# Antibody replacements against a PRC-barrel protein

The target was a PRC-barrel domain-containing protein from Rhodobacterales: MTTGNHNLIAANDVSGTAVYGADNSKVGSIDRVMIDKRSGKVAYAVMTFGGVLGIGGSERPVPWNTLTYDTDLGGYKTSITEDQLKTAPQSQSGWENDRDWETRTHQTYGTQPYWI

The starting antibody Fv, with its heavy chain (HC) and light chain (LC) each numbered sequentially, was: VH: QVQLVQSGAEVKKPGSSVKVSCKASGYTFTRYAYNWVRQAPGQGLEWMGRIYANPGNTDYNGKFKGRVTITADKSTSTAYMELSSLRSEDTAVYYCARSDVSSDVIQYWGQGTLVTVSS VL: DIVMTQTPLSLPVTPGEPASISCRSSKSVVSSLGIHKLYWYLQKPGQSPQLLIYQASNRFSGVPDRFSGSGSGTDFTLKISRVEAEDVGVYYCAQDKYTPVTFGGGTKVEIK

A model of the two together, with the target as the first chain:
Amino acid sequence: MTTGNHNLIAANDVSGTAVYGADNSKVGSIDRVMIDKRSGKVAYAVMTFGGVLGIGGSERPVPWNTLTYDTDLGGYKTSITEDQLKTAPQSQSGWENDRDWETRTHQTYGTQPYWI
Amino acid sequence: QVQLVQSGAEVKKPGSSVKVSCKASGYTFTRYAYNWVRQAPGQGLEWMGRIYANPGNTDYNGKFKGRVTITADKSTSTAYMELSSLRSEDTAVYYCARSDVSSDVIQYWGQGTLVTVSS
Amino acid sequence: DIVMTQTPLSLPVTPGEPASISCRSSKSVVSSLGIHKLYWYLQKPGQSPQLLIYQASNRFSGVPDRFSGSGSGTDFTLKISRVEAEDVGVYYCAQDKYTPVTFGGGTKVEIK
């Protein structure tokens, strides 16, 4: 129950927010969020990771429920591991319309799909 | 071209405050973080803190917490550092430095601002 | 605070010869996702610092390929394959895995 402390962020303010790894070091930032049109749920954060995988210019969509806001860090903490990033399916143009890619992505990160 | 232009040198008395400005140009100000690093004469580099221009959160070196305030003005693309309760050991060159938000890599430095604290 | 120890403190070099600078951190500066939070800067006489190497081994834009970085965990090395006159100055390593960001004490490279 929220006791008069509102934990809301404007969707356009999520862009630029830092993402921290398990050791509280910065690992990237959020570029944008993807919202499921039907449910209104945030489905993915599209992120940039620094120094991971070495893939330049590629978007890195991750399931939103791998991210937890941390008020002390002033950003999101990720449950994602290095092994999950290495094995995650590569995102290609149109990934947001590819249910097979989405299913494999949720399997890799161990998250329940937003559409269930 | 990326430019960080700092305000001019200042001479201050002990107990006073100084506010150094850092005007950014050649890029979108709000996509970066702005660090402040000082260098006492003949000494090494000492990080004081940084501000993320959007959303405006800060990180401070605990050595300076309580005396340093870092702010940013999006409308003028300018970062500021204010150091209060100045002491003679605060005599240094103060640098602003831009870092990449995704990695926090400090990439570009201003020209530095000499602040001299003397009686 | 993480202590960054550089050796040597002073490095006189004959032009055209290699140079090597060591940096050791008091704790690992490698993040949980394998990102090396280790950087090298050069401060030429009378100038602001400039970035040379980020994330242990990546040359920043415009940095000549005679500069290279290596290492992992707590032990890192900056190498200059052939020192040129323009390379004189003070070299600093830095880490930003932990707040506050900390710098090494510097290595002064000069022509002998």

Every structure and every effect on binding described here was computed by a prediction model, not measured.

## CDR-L1 and the heavy-chain loops

Round 1 tested LC L33K, and for this variant the predicted affinity declined sharply from that of the starting design, the initial reference. In CDR-L1, the leucine had rested against target V27, F49, I80, T81 and E82, whereas the lysine variant could not be placed reliably. That patch is largely hydrophobic, so the likely problem was the cost of burying a charge there.

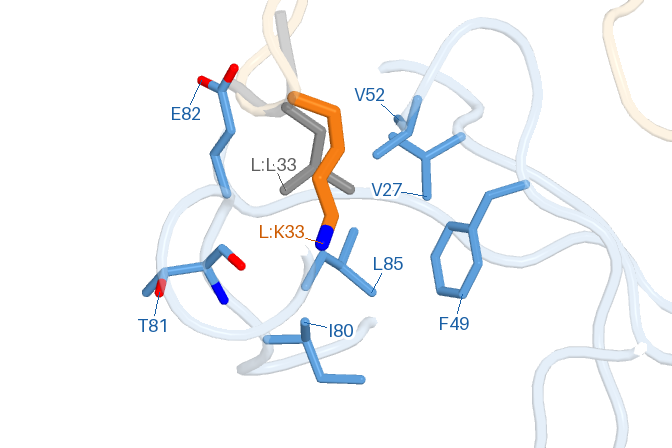
LC L33K, laid onto the earlier design's pose near target V27, F49, I80 and E82, with the old side chain in gray, the new one in orange and target residues in blue. Throughout, dashed lines are the polar contacts of just the one model drawn; the text follows the consensus of the predictions, so the two can differ.

With HC S102K introduced in round 2, the modelled affinity held steady, and the reference was unchanged. This CDR-H3 serine had only grazed target K26 through S29 and T48. The lysine leaned on target S29 and HC V105 picked up target V52, but HC Y52 lost its hydrogen bond to target K26, so the gains and loss may have cancelled.

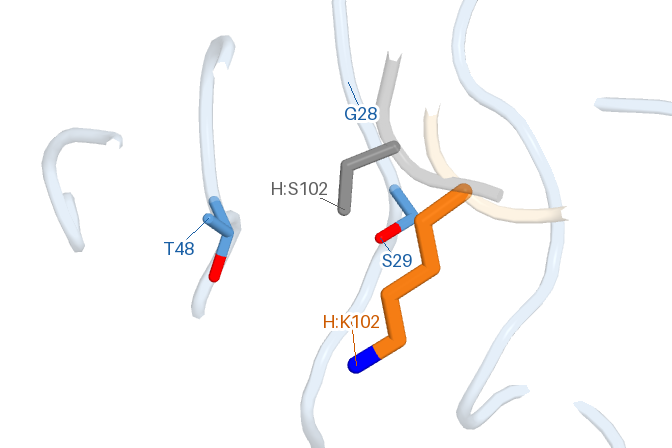
HC S102K beside target G28, S29 and T48.

In round 3, HC N54F/LC S31D, when placed in the reference, shifted predicted binding unfavorably. The CDR-H2 asparagine had lightly touched target S15 and G16, and the CDR-L1 serine had brushed target D23, S25 and V27. Neither new residue had a dependable placement. An aspartate near target D23 could have been repelled, but the bulky phenylalanine might equally have been responsible.

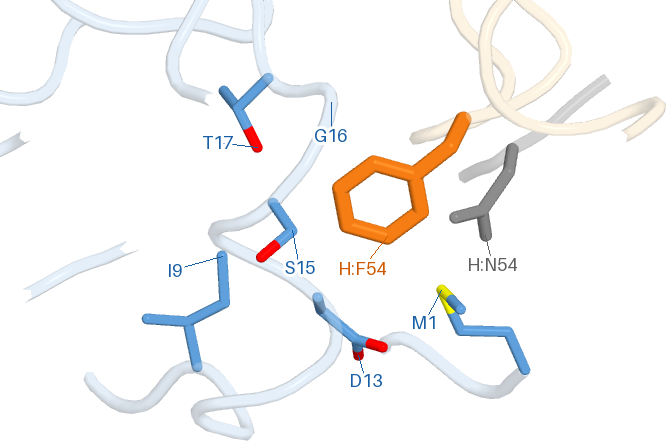
HC N54F near target D13, S15, G16 and T17.

For round 4's LC S32Y variant, the computed affinity improved, and it became the reference. The serine had hydrogen-bonded to the backbone of target A22 and, through its own backbone, to target D23. The tyrosine kept the D23 bond, added a backbone bond to target S25, lay against target G21, A22 and V27, and hydrogen-bonded to the backbone of target I80. Its ring probably helped by covering surface that serine could not reach.

Elsewhere, HC N54 bonded to the backbone of target S15, and LC Y98 engaged target D23 and S25. LC I35 stopped packing against target V27, as did LC K97 against target D23.

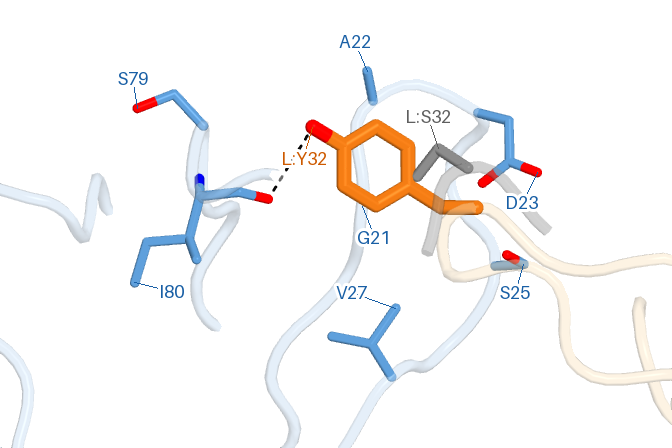
LC S32Y among target G21, A22, D23, S25, V27 and I80.

## Around target G51 and I55

With HC V105F/LC Y54K introduced in round 5, the predicted affinity fell steeply. The CDR-H3 valine and the framework tyrosine had both contacted target I55, and the model found no convincing arrangement for their replacements. Phenylalanine may have crowded the site, or lysine may have been a poor partner for isoleucine; the pair did not separate these possibilities.

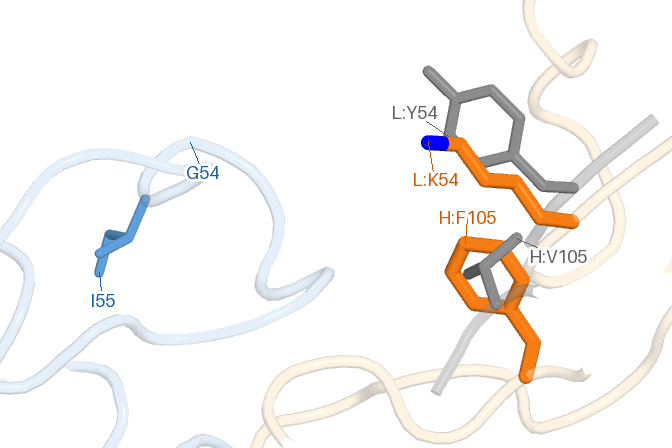
HC V105F/LC Y54K next to target G54 and I55.

Placing LC I35N/Y54F in the reference in round 6 shifted modelled binding very unfavorably. LC I35 had sat against target G51 and LC Y54 against target I55, while the variant's pose was uncertain. Making the isoleucine polar could have spoiled a nonpolar contact, though the missing tyrosine hydroxyl could also have mattered.

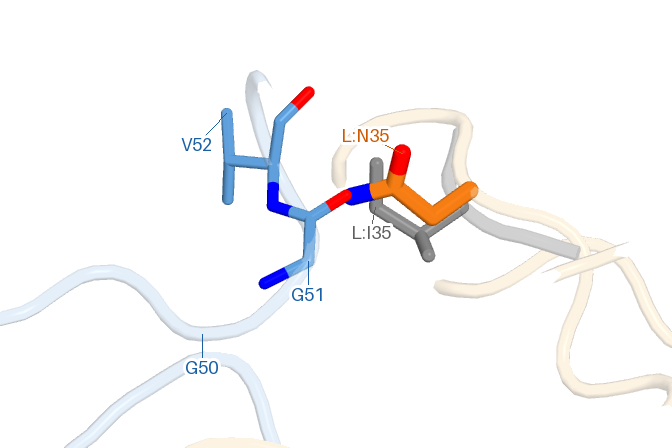
LC I35N alongside target G50, G51 and V52.

## The CDR3 loops and their light-chain neighbors

For the LC Y98L variant in round 7, the expected affinity declined. The CDR-L3 tyrosine had hydrogen-bonded to the backbone of target D23 and packed against target S25. Leucine, which has no hydroxyl to donate such a bond, rested on target N24 instead, apparently a poor exchange.

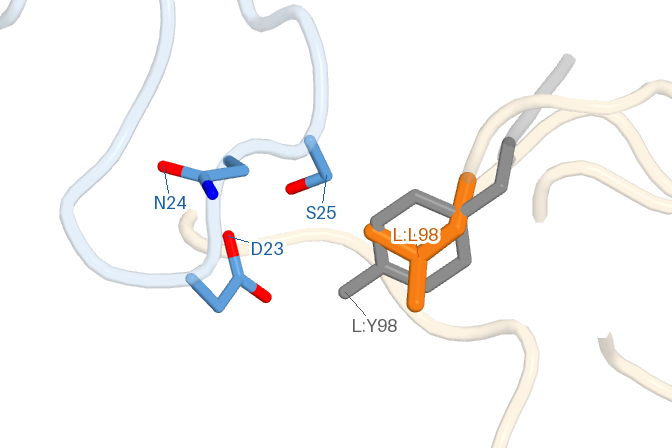
LC Y98L facing target D23, N24 and S25.

With HC V101A introduced in round 8, the computed affinity stayed about level, and the replacement was not kept. This CDR-H3 position bonded to target K26 through its backbone, which alanine did too, suggesting that the valine side chain contributed little. Nearby, HC S102 traded packing for hydrogen bonds at target T48, and HC Q107 reached target L53.

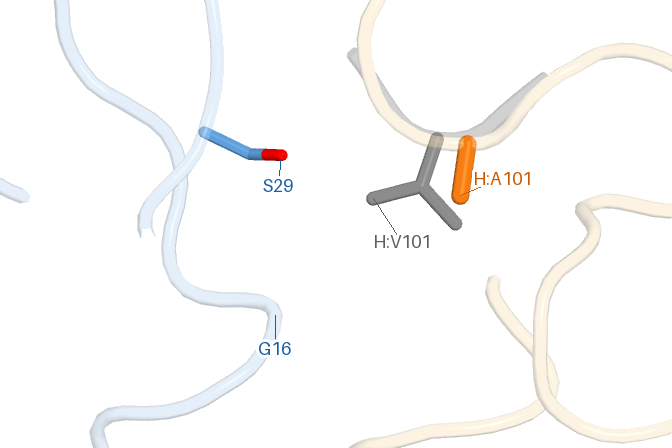
HC V101A with target G16 and S29.

In round 9, LC L33F shifted predicted binding favorably and joined LC S32Y in the reference. The leucine had contacted target V27, F49, E82 and L85; phenylalanine retained these and added target T81. A larger nonpolar side chain presumably filled the patch more fully, which also fit the result with lysine.

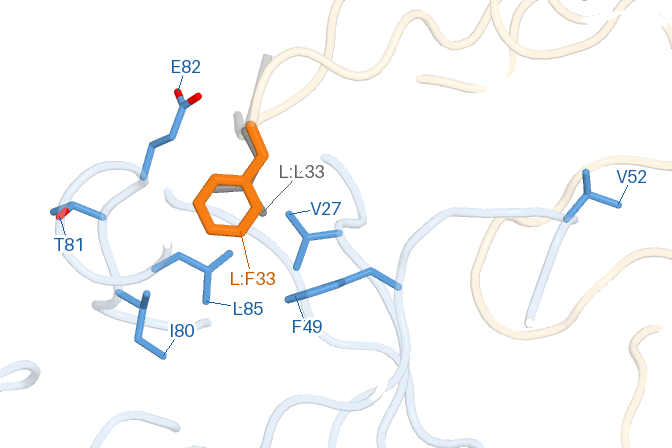
LC L33F amid target V27, F49, T81, E82 and L85.

For round 10's LC Y98Q variant, the modelled affinity dropped. The tyrosine had bonded to the backbone of target D23 and lain along target N24 and S25, but glutamine made no lasting contact. Polarity alone seemed insufficient without a rigid ring to pack and position the donor.

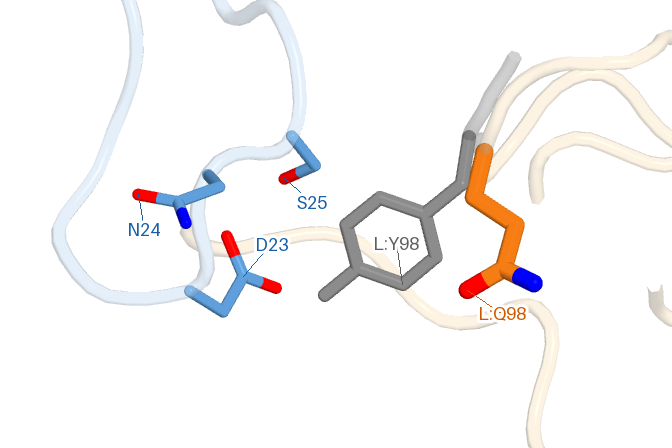
LC Y98Q near target D23, N24 and S25.

With LC Q55N/K97R introduced in round 11, the predicted affinity fell a long way. In CDR-L2, the glutamine had skimmed target G50 and G51, and the asparagine skimmed only G51. In CDR-L3, arginine kept the lysine's contact with target S25 and added a salt bridge to target D23 and a hydrogen bond to its backbone. HC Y52 and HC Q107 also gained packing, on target K26 and I55 respectively.

However, HC N54 lost its bond to the backbone of target N12, and HC P55 came away from target D13 and G16. That loosening of CDR-H2 may have outweighed the gains, though neither replacement could be singled out.

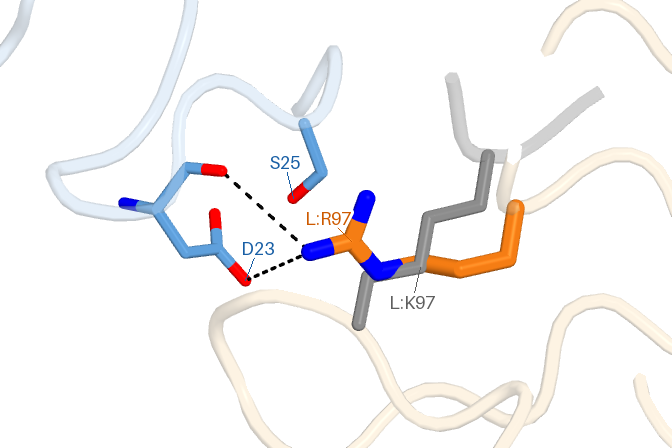
LC K97R beside target D23 and S25.

Round 12 placed LC Y98L in the reference that now carried LC F33, and computed binding shifted unfavorably. The tyrosine's hydrogen bond and packing gave way to faint contact with target D23 and N24, supporting the inference from round 7.

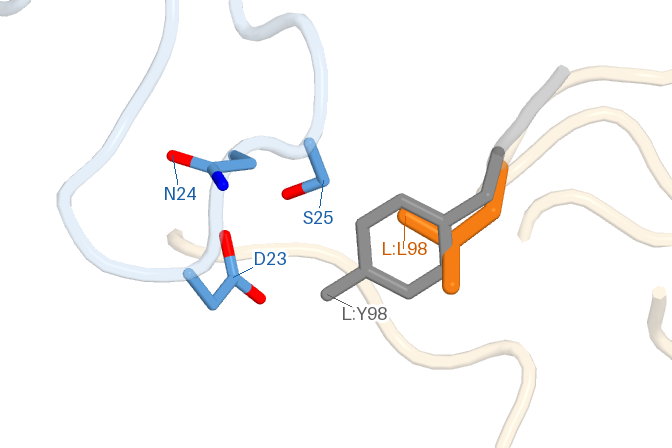
LC Y98L with target D23, N24 and S25.

For the HC Q107L variant in round 13, the predicted affinity declined sharply. Neither side chain at this CDR-H3 position touched the target consistently, so direct contacts did not explain the result. The effect may have been indirect: HC N54 lost its bond to target N12 and LC Y98 its packing on target S25, although HC D100 gained target L53 and LC Y32 packed against target I80.

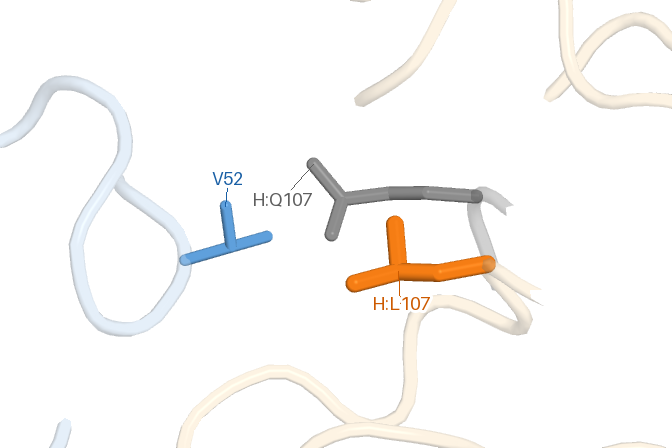
HC Q107L shown with target V52.

With HC V101Y/LC Q55L introduced in round 14, the expected affinity fell heavily. The tyrosine preserved the valine's backbone bond to target K26 and added packing and a hydrogen bond at target G16. The leucine settled on target G51, which the glutamine had only skimmed. Yet HC N54 again lost its bond to target N12, perhaps because extra bulk at either position displaced the binder.

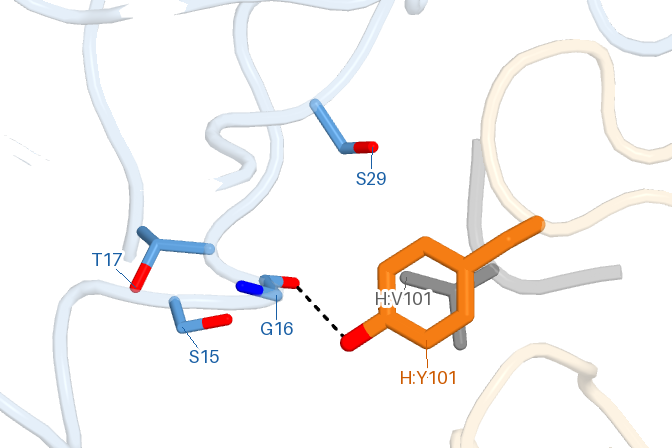
HC V101Y near target S15, G16, T17 and S29.

## Along target G21 to V27

In round 15, HC V101T/LC Y32S moved modelled binding in an unfavorable direction. Threonine maintained the backbone bond to target K26. Serine hydrogen-bonded to target D23 but gave up the tyrosine's packing on target G21, A22 and V27 and its bonds to target S25 and I80. Round 4 made the missing ring the likelier cause, without excluding the threonine.

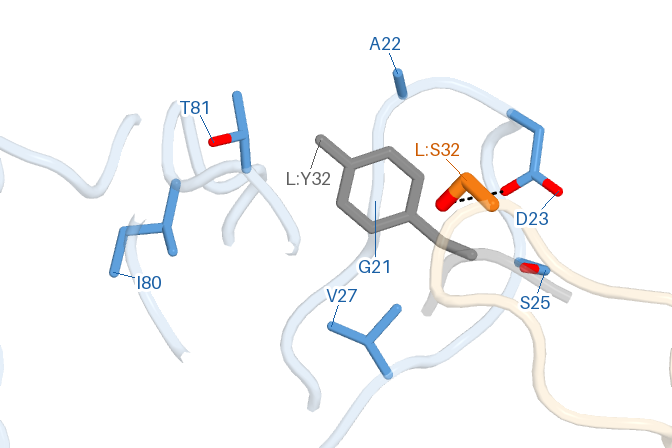
LC Y32S among target G21, A22, D23, S25, V27 and I80.

For round 16's HC Y52T/LC S31N variant, the predicted affinity improved, and both replacements entered the reference. The CDR-H2 tyrosine had hydrogen-bonded to target K26, whereas threonine only brushed target G16. In CDR-L1, asparagine turned the serine's marginal contacts into a hydrogen bond to the backbone of target K26.

HC N57 also gained a bond to the backbone of target G74, while those from HC S102 to target S29 and from LC Y32 to target I80 disappeared. The asparagine's longer reach, the extra room in CDR-H2, or both could have accounted for the gain.

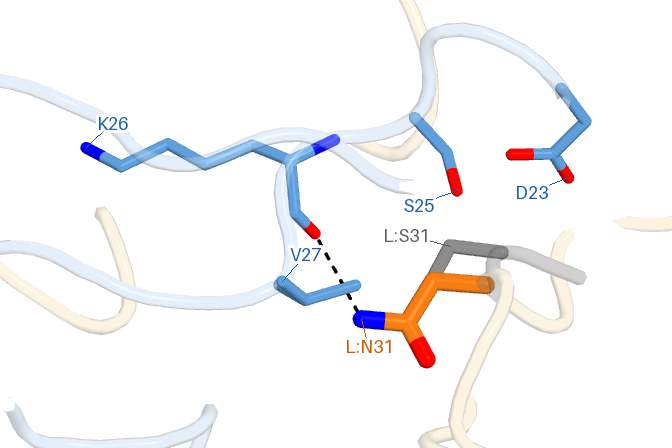
LC S31N next to target D23, S25, K26 and V27.

With LC Y32S introduced alone in round 17, the computed affinity fell. The tyrosine had covered target G21, A22, D23 and V27 and bonded through its backbone to target S25; serine offered only a backbone bond to target D23. HC S102 gained contact with target G28 but lost its bonds to target T48, and LC Y54 left target V52. Since the reference already lacked the bond to target I80, the tyrosine's value probably lay mainly in its ring.

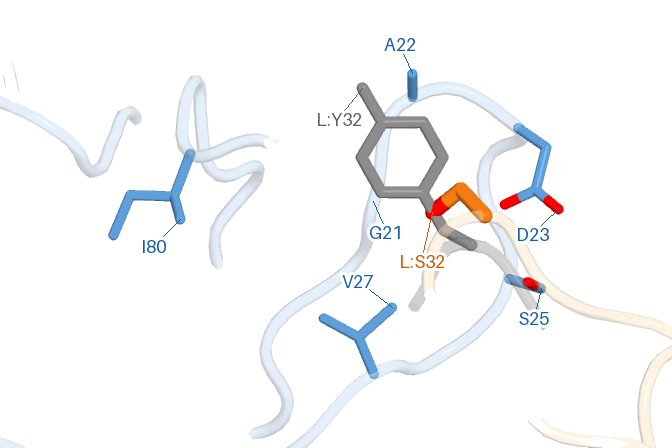
LC Y32S beside target G21, A22, D23, S25 and V27.

## The whole interface

The best design carried HC Y52T and LC S31N/S32Y/L33F, and was predicted to bind far better than the start, with a confidently modelled interface. Its sequence was: VH: QVQLVQSGAEVKKPGSSVKVSCKASGYTFTRYAYNWVRQAPGQGLEWMGRITANPGNTDYNGKFKGRVTITADKSTSTAYMELSSLRSEDTAVYYCARSDVSSDVIQYWGQGTLVTVSS VL: DIVMTQTPLSLPVTPGEPASISCRSSKSVVNYFGIHKLYWYLQKPGQSPQLLIYQASNRFSGVPDRFSGSGSGTDFTLKISRVEAEDVGVYYCAQDKYTPVTFGGGTKVEIK

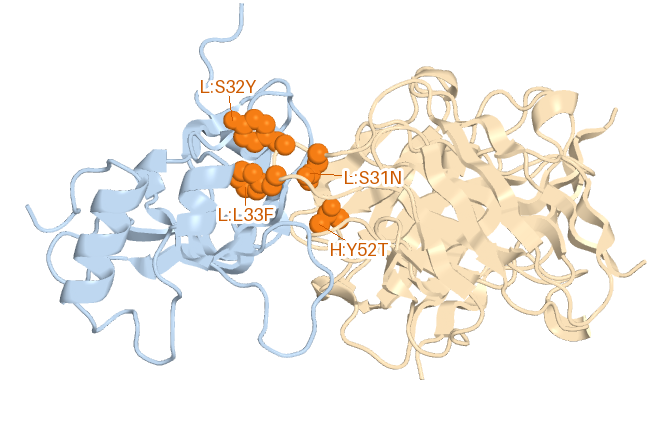
The whole final complex, with the target in pale blue, the binder in pale orange and the side chains that differ from the start as orange spheres.

The predictions most clearly favored aromatic side chains on the light chain: phenylalanine at LC 33 on the hydrophobic patch around target V27, I80 and L85, tyrosine at LC 32 across target G21 to D23 and V27, and tyrosine at LC 98 along target D23 to S25. Asparagine at LC 31 and threonine at HC 52 were favored as a pair.

Polar contacts completed the modelled interface. Target K26 formed a salt bridge with HC D104 and hydrogen bonds with LC N31 and the backbone of HC V101, while target D23 paired with LC K97. HC S102 bonded to target T48, and HC N54 and P55 held the stretch from target N12 to G16. Alanine at HC 101 and lysine at HC 102 were tolerated without benefit.

The predictions disfavored lysine at LC 33, loss of the tyrosine at LC 32 or 98, and leucine at HC 107. Paired replacements involving HC N54 or V105, or LC I35, Y54 or Q55, also fared poorly, although the individual causes remained unresolved. Even variants that gained contacts elsewhere were predicted to bind much more weakly when HC N54 lost its hold on the backbone of target N12.